Researcher: The target is a bacterial TIR domain-containing protein, with this sequence: MPDVFISYATTDGGIADFVHKHLSTDGLNVFMAGISLSPGVPWSQEIRSKLDISPWVIFLASEAACCSPYVQQELGMALHGNKHVIPIVWDMEPSRLPGWIKELQAVDLRRATLDQIREKFTEIANVIKQDKTNGWLIAGALLGALIYLASRK

The starting minibinder is: MSEEEIRRAIEEGRREDARLLASARSSDPSYRRRKSAERALEIFELVAEVYRDGPAGEEAARLRESGDLRSPTDAFFLLEILLSRERARRRRRR

Predicted complex (target, then binder):
Amino acid sequence: MPDVFISYATTDGGIADFVHKHLSTDGLNVFMAGISLSPGVPWSQEIRSKLDISPWVIFLASEAACCSPYVQQELGMALHGNKHVIPIVWDMEPSRLPGWIKELQAVDLRRATLDQIREKFTEIANVIKQDKTNGWLIAGALLGALIYLASRK
Amino acid sequence: MSEEEIRRAIEEGRREDARLLASARSSDPSYRRRKSAERALEIFELVAEVYRDGPAGEEAARLRESGDLRSPTDAFFLLEILLSRERARRRRRR
Repeated sequence: MPDVFISYATTDGGIADFVHKHLSTDGLNVFMAGISLSPGVPWSQEIRSKLDISPWVIFLASEAACCSPYVQQELGMALHGNKHVIPIVWDMEPSRLPGWIKELQAVDLRRATLDQIREKFTEIANVIKQDKTNGWLIAGALLGALIYLASRK
Repeated sequence: MSEEEIRRAIEEGRREDARLLASARSSDPSYRRRKSAERALEIFELVAEVYRDGPAGEEAARLRESGDLRSPTDAFFLLEILLSRERARRRRRR
């Protein structure tokens, strides 16, 4: 059962691998789902069921991922309810995020060094681990603090 | 050398690393790590030279010295980030 679901465009595989490695090293069960860039190709039923049971979603928000016709549909439908969604940007203005994703506060890596990026993912992992122990309300408050601190540079 | 050629080299390096990880012949983690680190180092040197007058080149050179290039995942991530930032910088004319 995944602790975290990583949603990413298949062309962003290196970034997805990095996130997977660092969250898994912290002991989280991580599921990766590549979003096809081909129009009209939906997620498989297995991918959807993994998303349904994952309490945390990390969305790697490249232009490629945001241009996928299924991003808003699949993520929006699957995230209705009690999921926490963390958009990550590294070269895109957060204001260009599509749809309901724009309403979320993104973790902004555009000016972060590699060391700062590692620290941010360590903090994300800690928030998710606290959620497993203390419940979703505490994790929500910690996520808000994390996003605020990440945006300071 | 164009930005697209560098991006293709990064993707090819990642695919080769994934094949080494999945291959029964590559059950030796030292071999996989060494082979992928050599490929990543070649691409870091290319980025440092091609973009030497900008922040991507400076960071590529610095990360080679201070980063853990023995982790292929970190190395290819760094390369993707540097190229993405350089592409965004070139689109912003300031």

Every structure and effect discussed here is a computed prediction, and none has been confirmed by experiment.

What does T to D at position 73 of the binder do?

Modeller: It is predicted to be harmful. T73, in the binder's fourth helix, lies against the target's D17, F18 and K21, whereas the variant cannot be placed on the target with confidence. A carboxylate may be repelled by D17 and sit poorly beside the ring of F18. The starting design remains the parent sequence.

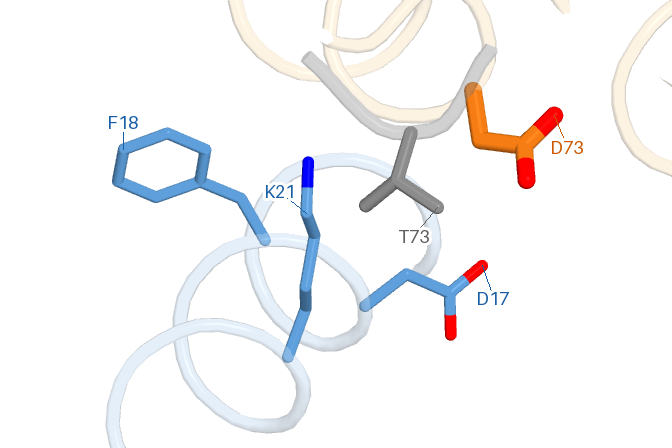
T to D at position 73, overlaid on the parent's pose near target D17, F18 and K21, with the old side chain gray, the new one orange and target residues blue. Dashes in these pictures mark polar contacts in a single prediction; only those that persist from model to model count as bonds in the text.

Researcher: What about L to K at position 63, L to F at 78 and E to V at 80 together?

Modeller: Predicted binding is much weaker, and no reliable pose emerges. In the parent, L63 in the third helix and L78 in the fourth both touch the target's L114, while E80 hydrogen-bonds to the backbone of target G14 and I15. Added charge, added bulk or lost hydrogen bonds could each matter, but this step cannot separate them.

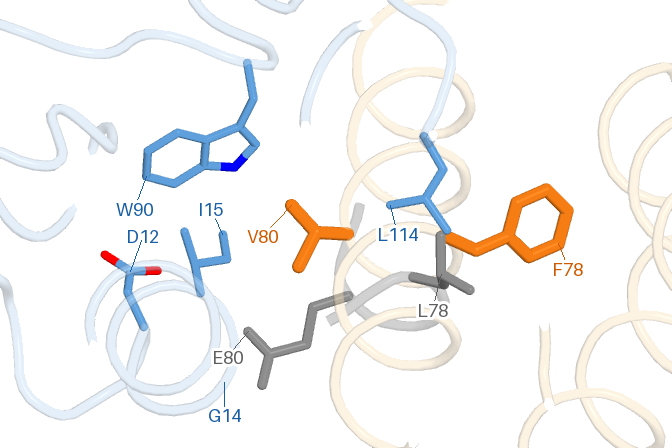
E to V at 80 and L to F at 78, overlaid on the parent's pose near target G14, I15 and L114.

Researcher: And F to R at position 77?

Modeller: That is predicted to be very harmful. F77 projects from the fourth helix into a hydrophobic patch formed by the target's I15, F18, L114 and I117. With arginine the binding mode becomes uncertain, probably because a charged group is costly to bury among those side chains.

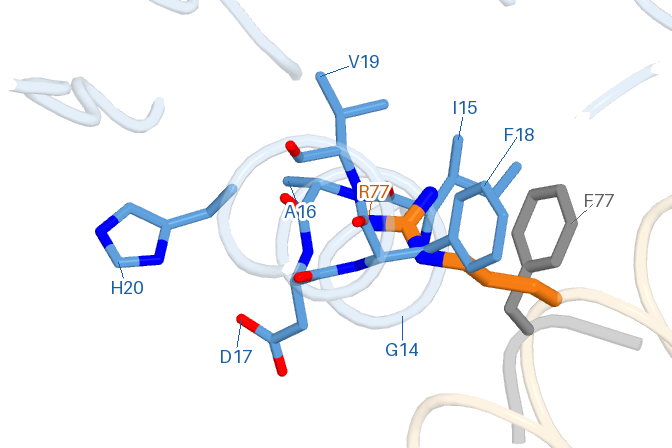
F to R at 77, overlaid on the parent's pose near target I15, D17 and F18.

Researcher: How does T to R at position 73 fare?

Modeller: Predicted binding is reduced, and the pose is again uncertain. Arginine could in principle pair with the target's D17, but it also brings a long, positive side chain near K21. Since both charges do worse, the compact, neutral threonine seems better suited to this spot beside F18.

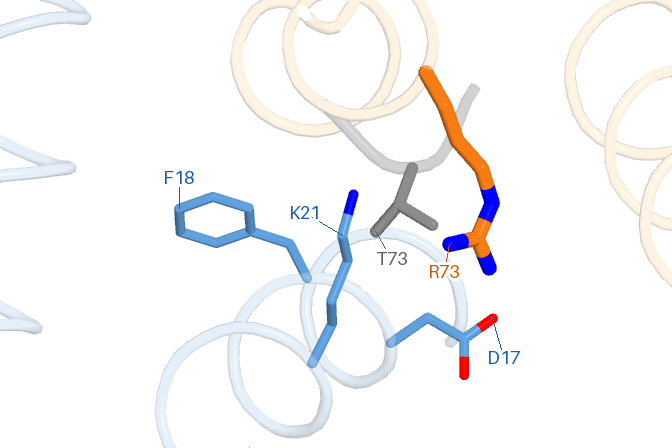
T to R at 73, with target D17, F18 and K21.

Researcher: What happens with R to A at position 14?

Modeller: Predicted binding is far weaker. The binder's R14 reaches from the first helix to lie over target G13 and G14 and form a salt bridge with D17. Alanine has neither the reach nor the charge, which may be why the variant has no dependable placement.

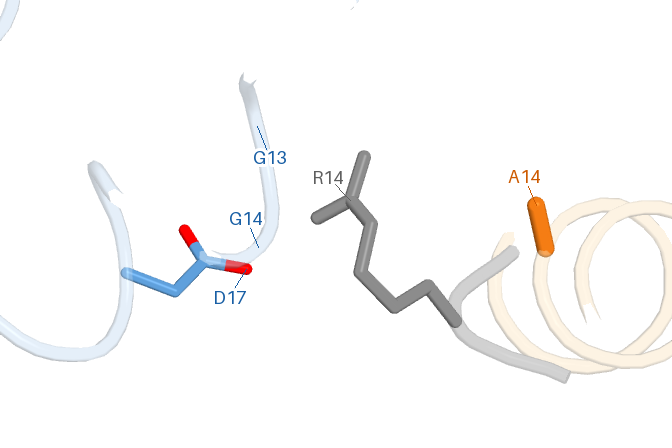
R to A at 14, overlaid on the parent's pose near target G13, G14 and D17.

Researcher: What about R to Y at position 85?

Modeller: The substitution is predicted to be strongly harmful. R85, in the fourth helix, hydrogen-bonds to the backbone of a target loop at L109, R110 and A112. Arginine can donate to several carbonyls at once, which tyrosine's hydroxyl cannot. Losing that network plausibly explains why the model no longer settles on a pose.

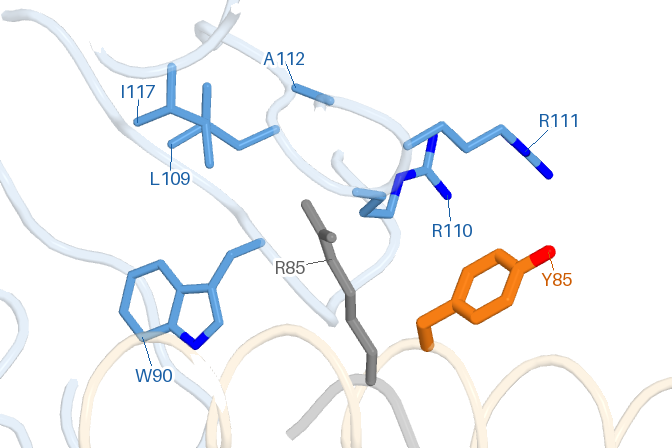
R to Y at 85, overlaid on the parent's pose near target L109, R110 and A112.

Researcher: Suppose we combine R to E at position 14, S to V at 71 and I to G at 81.

Modeller: Predicted binding is greatly reduced, with no trustworthy pose. Glutamate puts a negative charge where R14 pairs with target D17. Valine cannot make the hydrogen bond from the binder's loop residue S71 to target K21. Glycine removes the side chain that meets target I15 and W90, and may loosen the fourth helix. Any of these could contribute.

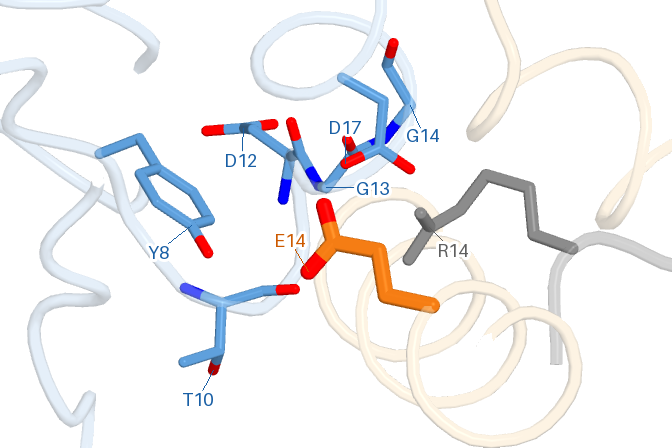
R to E at 14, overlaid on the parent's pose near target G13, G14 and D17.

Researcher: And L to V at position 78?

Modeller: It is predicted to be harmless, with no clear gain. Valine touches the target's L114 just as leucine does, so a smaller hydrophobic side chain appears sufficient. The parent sequence keeps leucine.

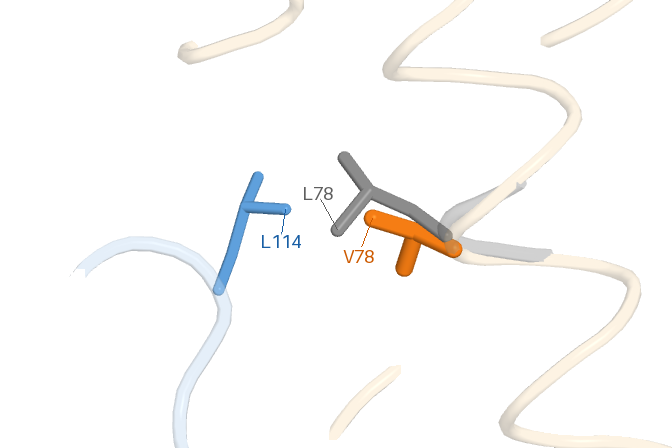
L to V at 78, with target L114.

Researcher: What comes of R to T at position 14, F to I at 77 and L to K at 78?

Modeller: Predicted binding is much weaker, and the model cannot dock the variant convincingly. The set removes the salt bridge to target D17, takes the aromatic ring out of the hydrophobic patch and adds a charge beside target L114. The result does not show whether isoleucine alone would be tolerated at 77.

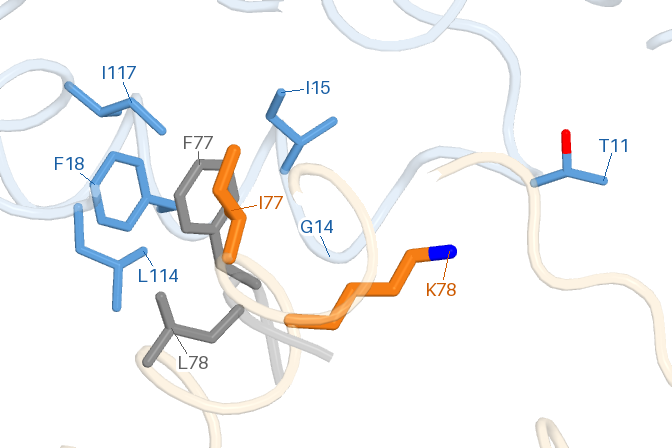
F to I at 77 and L to K at 78, with target I15, F18, L114 and I117.

Researcher: How about I to L at position 81?

Modeller: This is predicted to be helpful. Isoleucine touches target I15 and W90, while leucine keeps only W90, and the binder's E80 loses its hydrogen bond to the I15 backbone. Those contacts do not explain the gain. Leucine generally favors a helix more than isoleucine does, which might contribute. L81 joins the parent sequence.

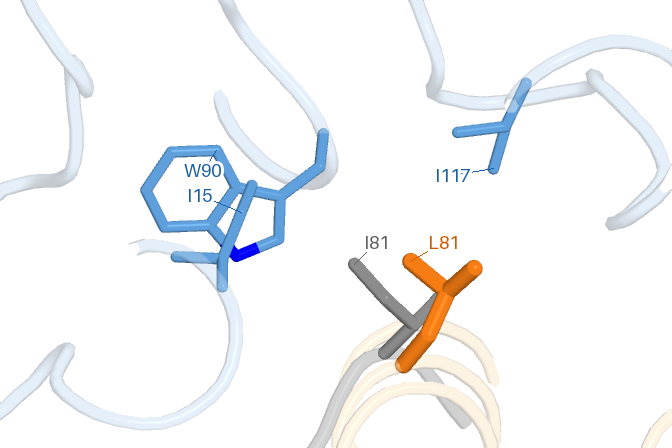
I to L at 81, with target I15, W90 and I117.

Researcher: What does S to D at position 84 do?

Modeller: Predicted binding is stronger. Serine, in the fourth helix, touches only the target's D91. Aspartate keeps that contact and also rests against target W90 and hydrogen-bonds to it. Further along the helix, the binder's A88 meets target D91, and its R91 gains a salt bridge with target E63. These gains apparently outweigh having a negative charge close to the target's D12 and D91. D84 is carried forward.

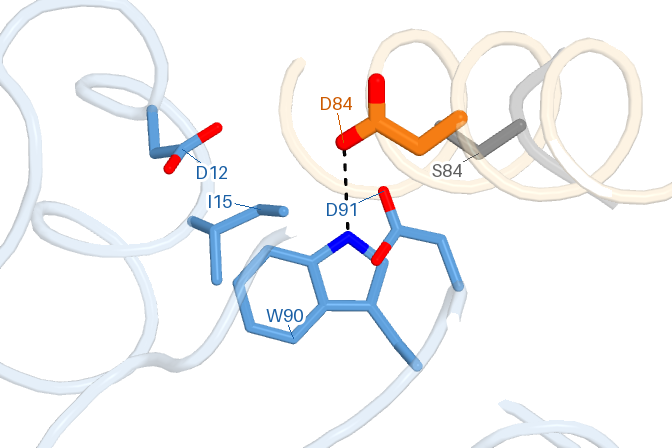
S to D at 84, with target D12, I15, W90 and D91.

Researcher: And F to H at position 77?

Modeller: Predicted binding is reduced. Histidine still touches the target's F18, but exchanges I15, L114 and I117 for G14 and D17. The binder's E59 and L63 pick up contacts with target L114, and L78 with F18, while binder R14 loses its hold on target G13 and G14. A smaller, more polar ring seems unable to fill the hydrophobic patch as phenylalanine does.

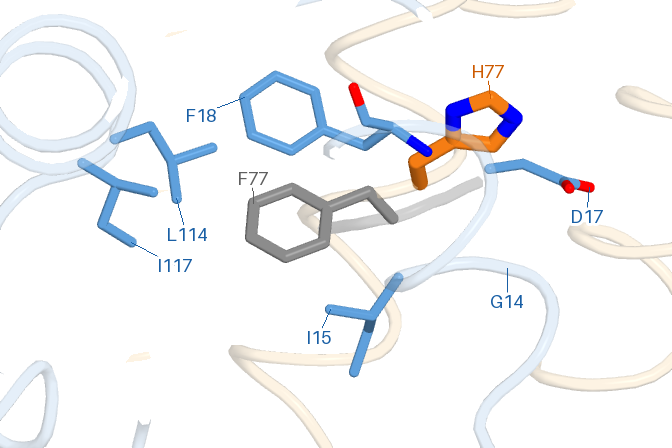
F to H at 77, with target G14, I15, D17, F18, L114 and I117.

Researcher: What about F to R at position 77, D to T at 84 and R to M at 85?

Modeller: Together they are predicted to be very harmful, leaving the pose unresolved. Arginine at 77 is already very damaging alone in an earlier parent. Methionine also cannot supply R85's hydrogen bonds to the target loop, and threonine alters the side chain facing target W90, but their separate effects are unknown.

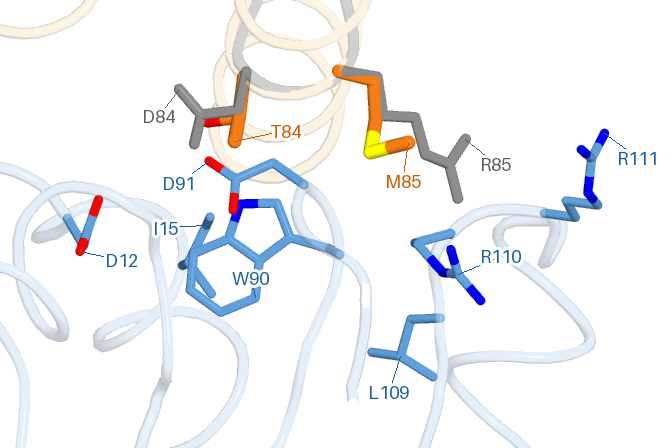
R to M at 85 and D to T at 84, overlaid on the parent's pose near target W90, D91, L109 and R110.

Researcher: Take R to L at position 14, R to P at 52 and A to L at 61.

Modeller: Predicted binding is far weaker, and the binder's placement is uncertain. Leucine cannot reproduce R14's salt bridge to target D17 or its hydrogen bond to the G13 backbone. The binder's R52, in a loop, and A61, in the third helix, make no lasting target contact, though replacing them could disturb the fold. The loss fits the other substitutions at 14 without isolating this one.

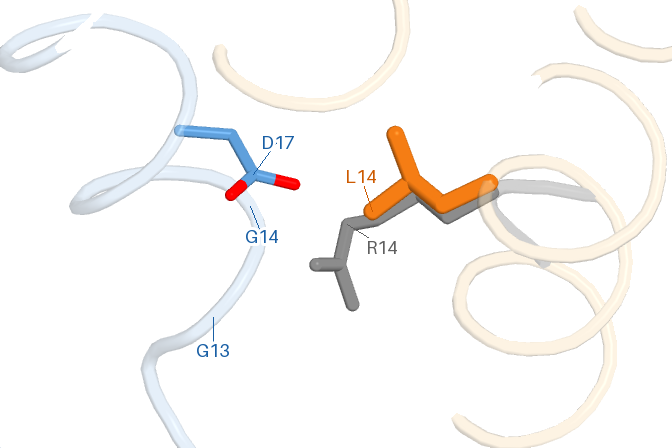
R to L at 14, overlaid on the parent's pose near target G13, G14 and D17.

Researcher: And L to Y at position 69, S to D at 71 and E to F at 80?

Modeller: Predicted binding is improved. At 71, serine's hydrogen bond to target K21 becomes a salt bridge with added packing. Phenylalanine at 80 gives up glutamate's backbone hydrogen bonding but still covers target G14, where the lack of a side chain may leave room for a ring. Loop position 69 has no stable target contact before or after, and binder R14 loses its hydrogen bond to target G13. No single substitution can take the credit, and all three enter the parent sequence.

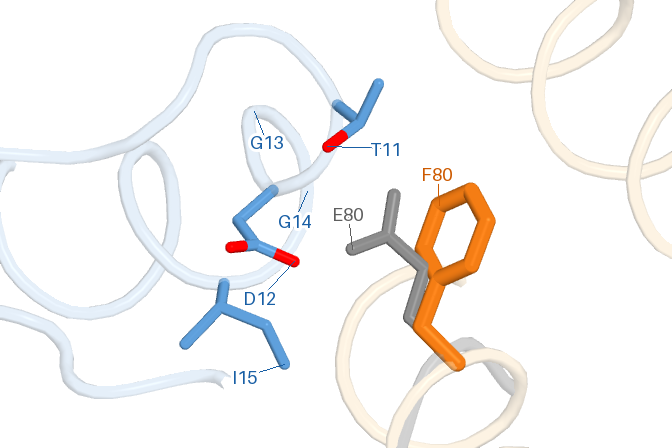
E to F at 80, with target G13, G14 and I15.

Researcher: What follows from G to S at position 54, L to F at 79 and R to L at 93?

Modeller: Predicted binding is essentially unchanged. Binder position 54 is in a loop, and 79 and 93 are in the fourth helix. None engages the target consistently in either version, which fits the result. The set is not kept.

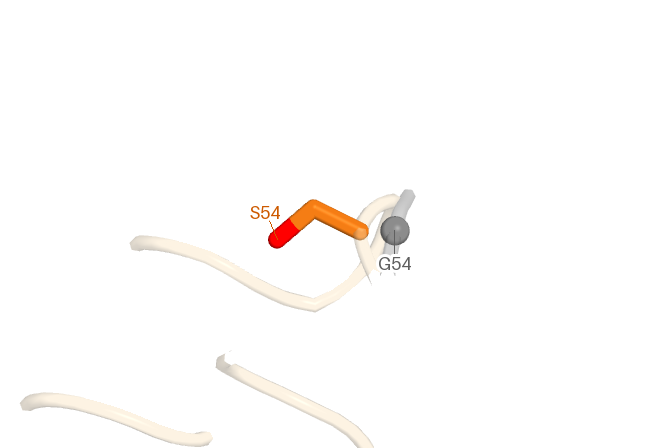
G to S at 54, with no target residue close enough to draw.

Researcher: How about E to R at position 49?

Modeller: The charge reversal is predicted to be harmless. Neither side chain at this position in the binder's second helix makes a lasting target contact. The parent sequence stays as it is.

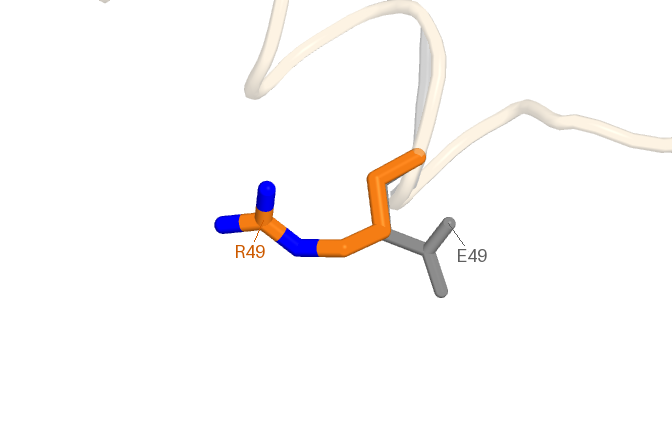
E to R at 49, with no target residue close enough to draw.

Researcher: And S to A at position 36?

Modeller: Predicted binding is greatly reduced. Neither serine nor alanine at this second-helix position holds a target contact, so the interface offers no explanation. The hydroxyl might support the binder's own structure, but that is conjecture. Serine stays.

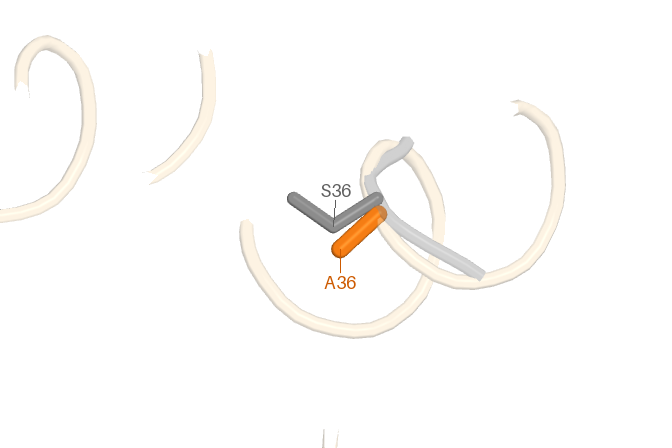
S to A at 36, with no target residue close enough to draw.

Researcher: Which design comes out best overall?

Modeller: The one carrying Y69, D71, F80, L81 and D84. Its predicted binding is much stronger than the starting design's, and its interface is modelled with confidence. Its sequence is: MSEEEIRRAIEEGRREDARLLASARSSDPSYRRRKSAERALEIFELVAEVYRDGPAGEEAARLRESGDYRDPTDAFFLLFLLLDRERARRRRRR

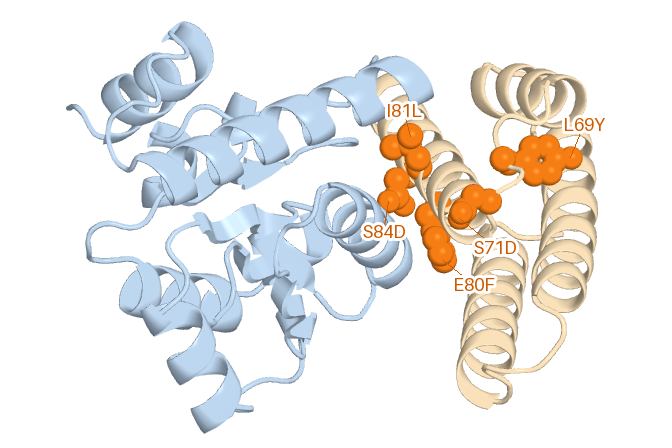
The final complex, with the target pale blue, the binder pale orange and the side chains that differ from the start as orange spheres.

Researcher: What does this target want from a binder?

Modeller: The predictions favor a helix that sets phenylalanine 77 into the patch of target I15, F18, L114 and I117. Beside it, they favor a compact, neutral threonine at 73, leucine or valine at 78, and leucine at 81 against target W90.

Around that core, they favor arginine at 14 for target D17, arginine at 85 for the backbone of target L109, R110 and A112, and aspartate at 84 for target W90. Aspartate at 71, paired with target K21, and phenylalanine at 80, over target G14, are supported only as a set with Y69. The binder's D74 forms salt bridges with target K21 and R118 and hydrogen-bonds to H22, though no step tests it.

The predictions argue against charge at 73, polar or charged side chains at 77, and giving up the arginine at 14 or 85. They also favor keeping the binder's S36, which shows that a position without target contacts is not always free to change.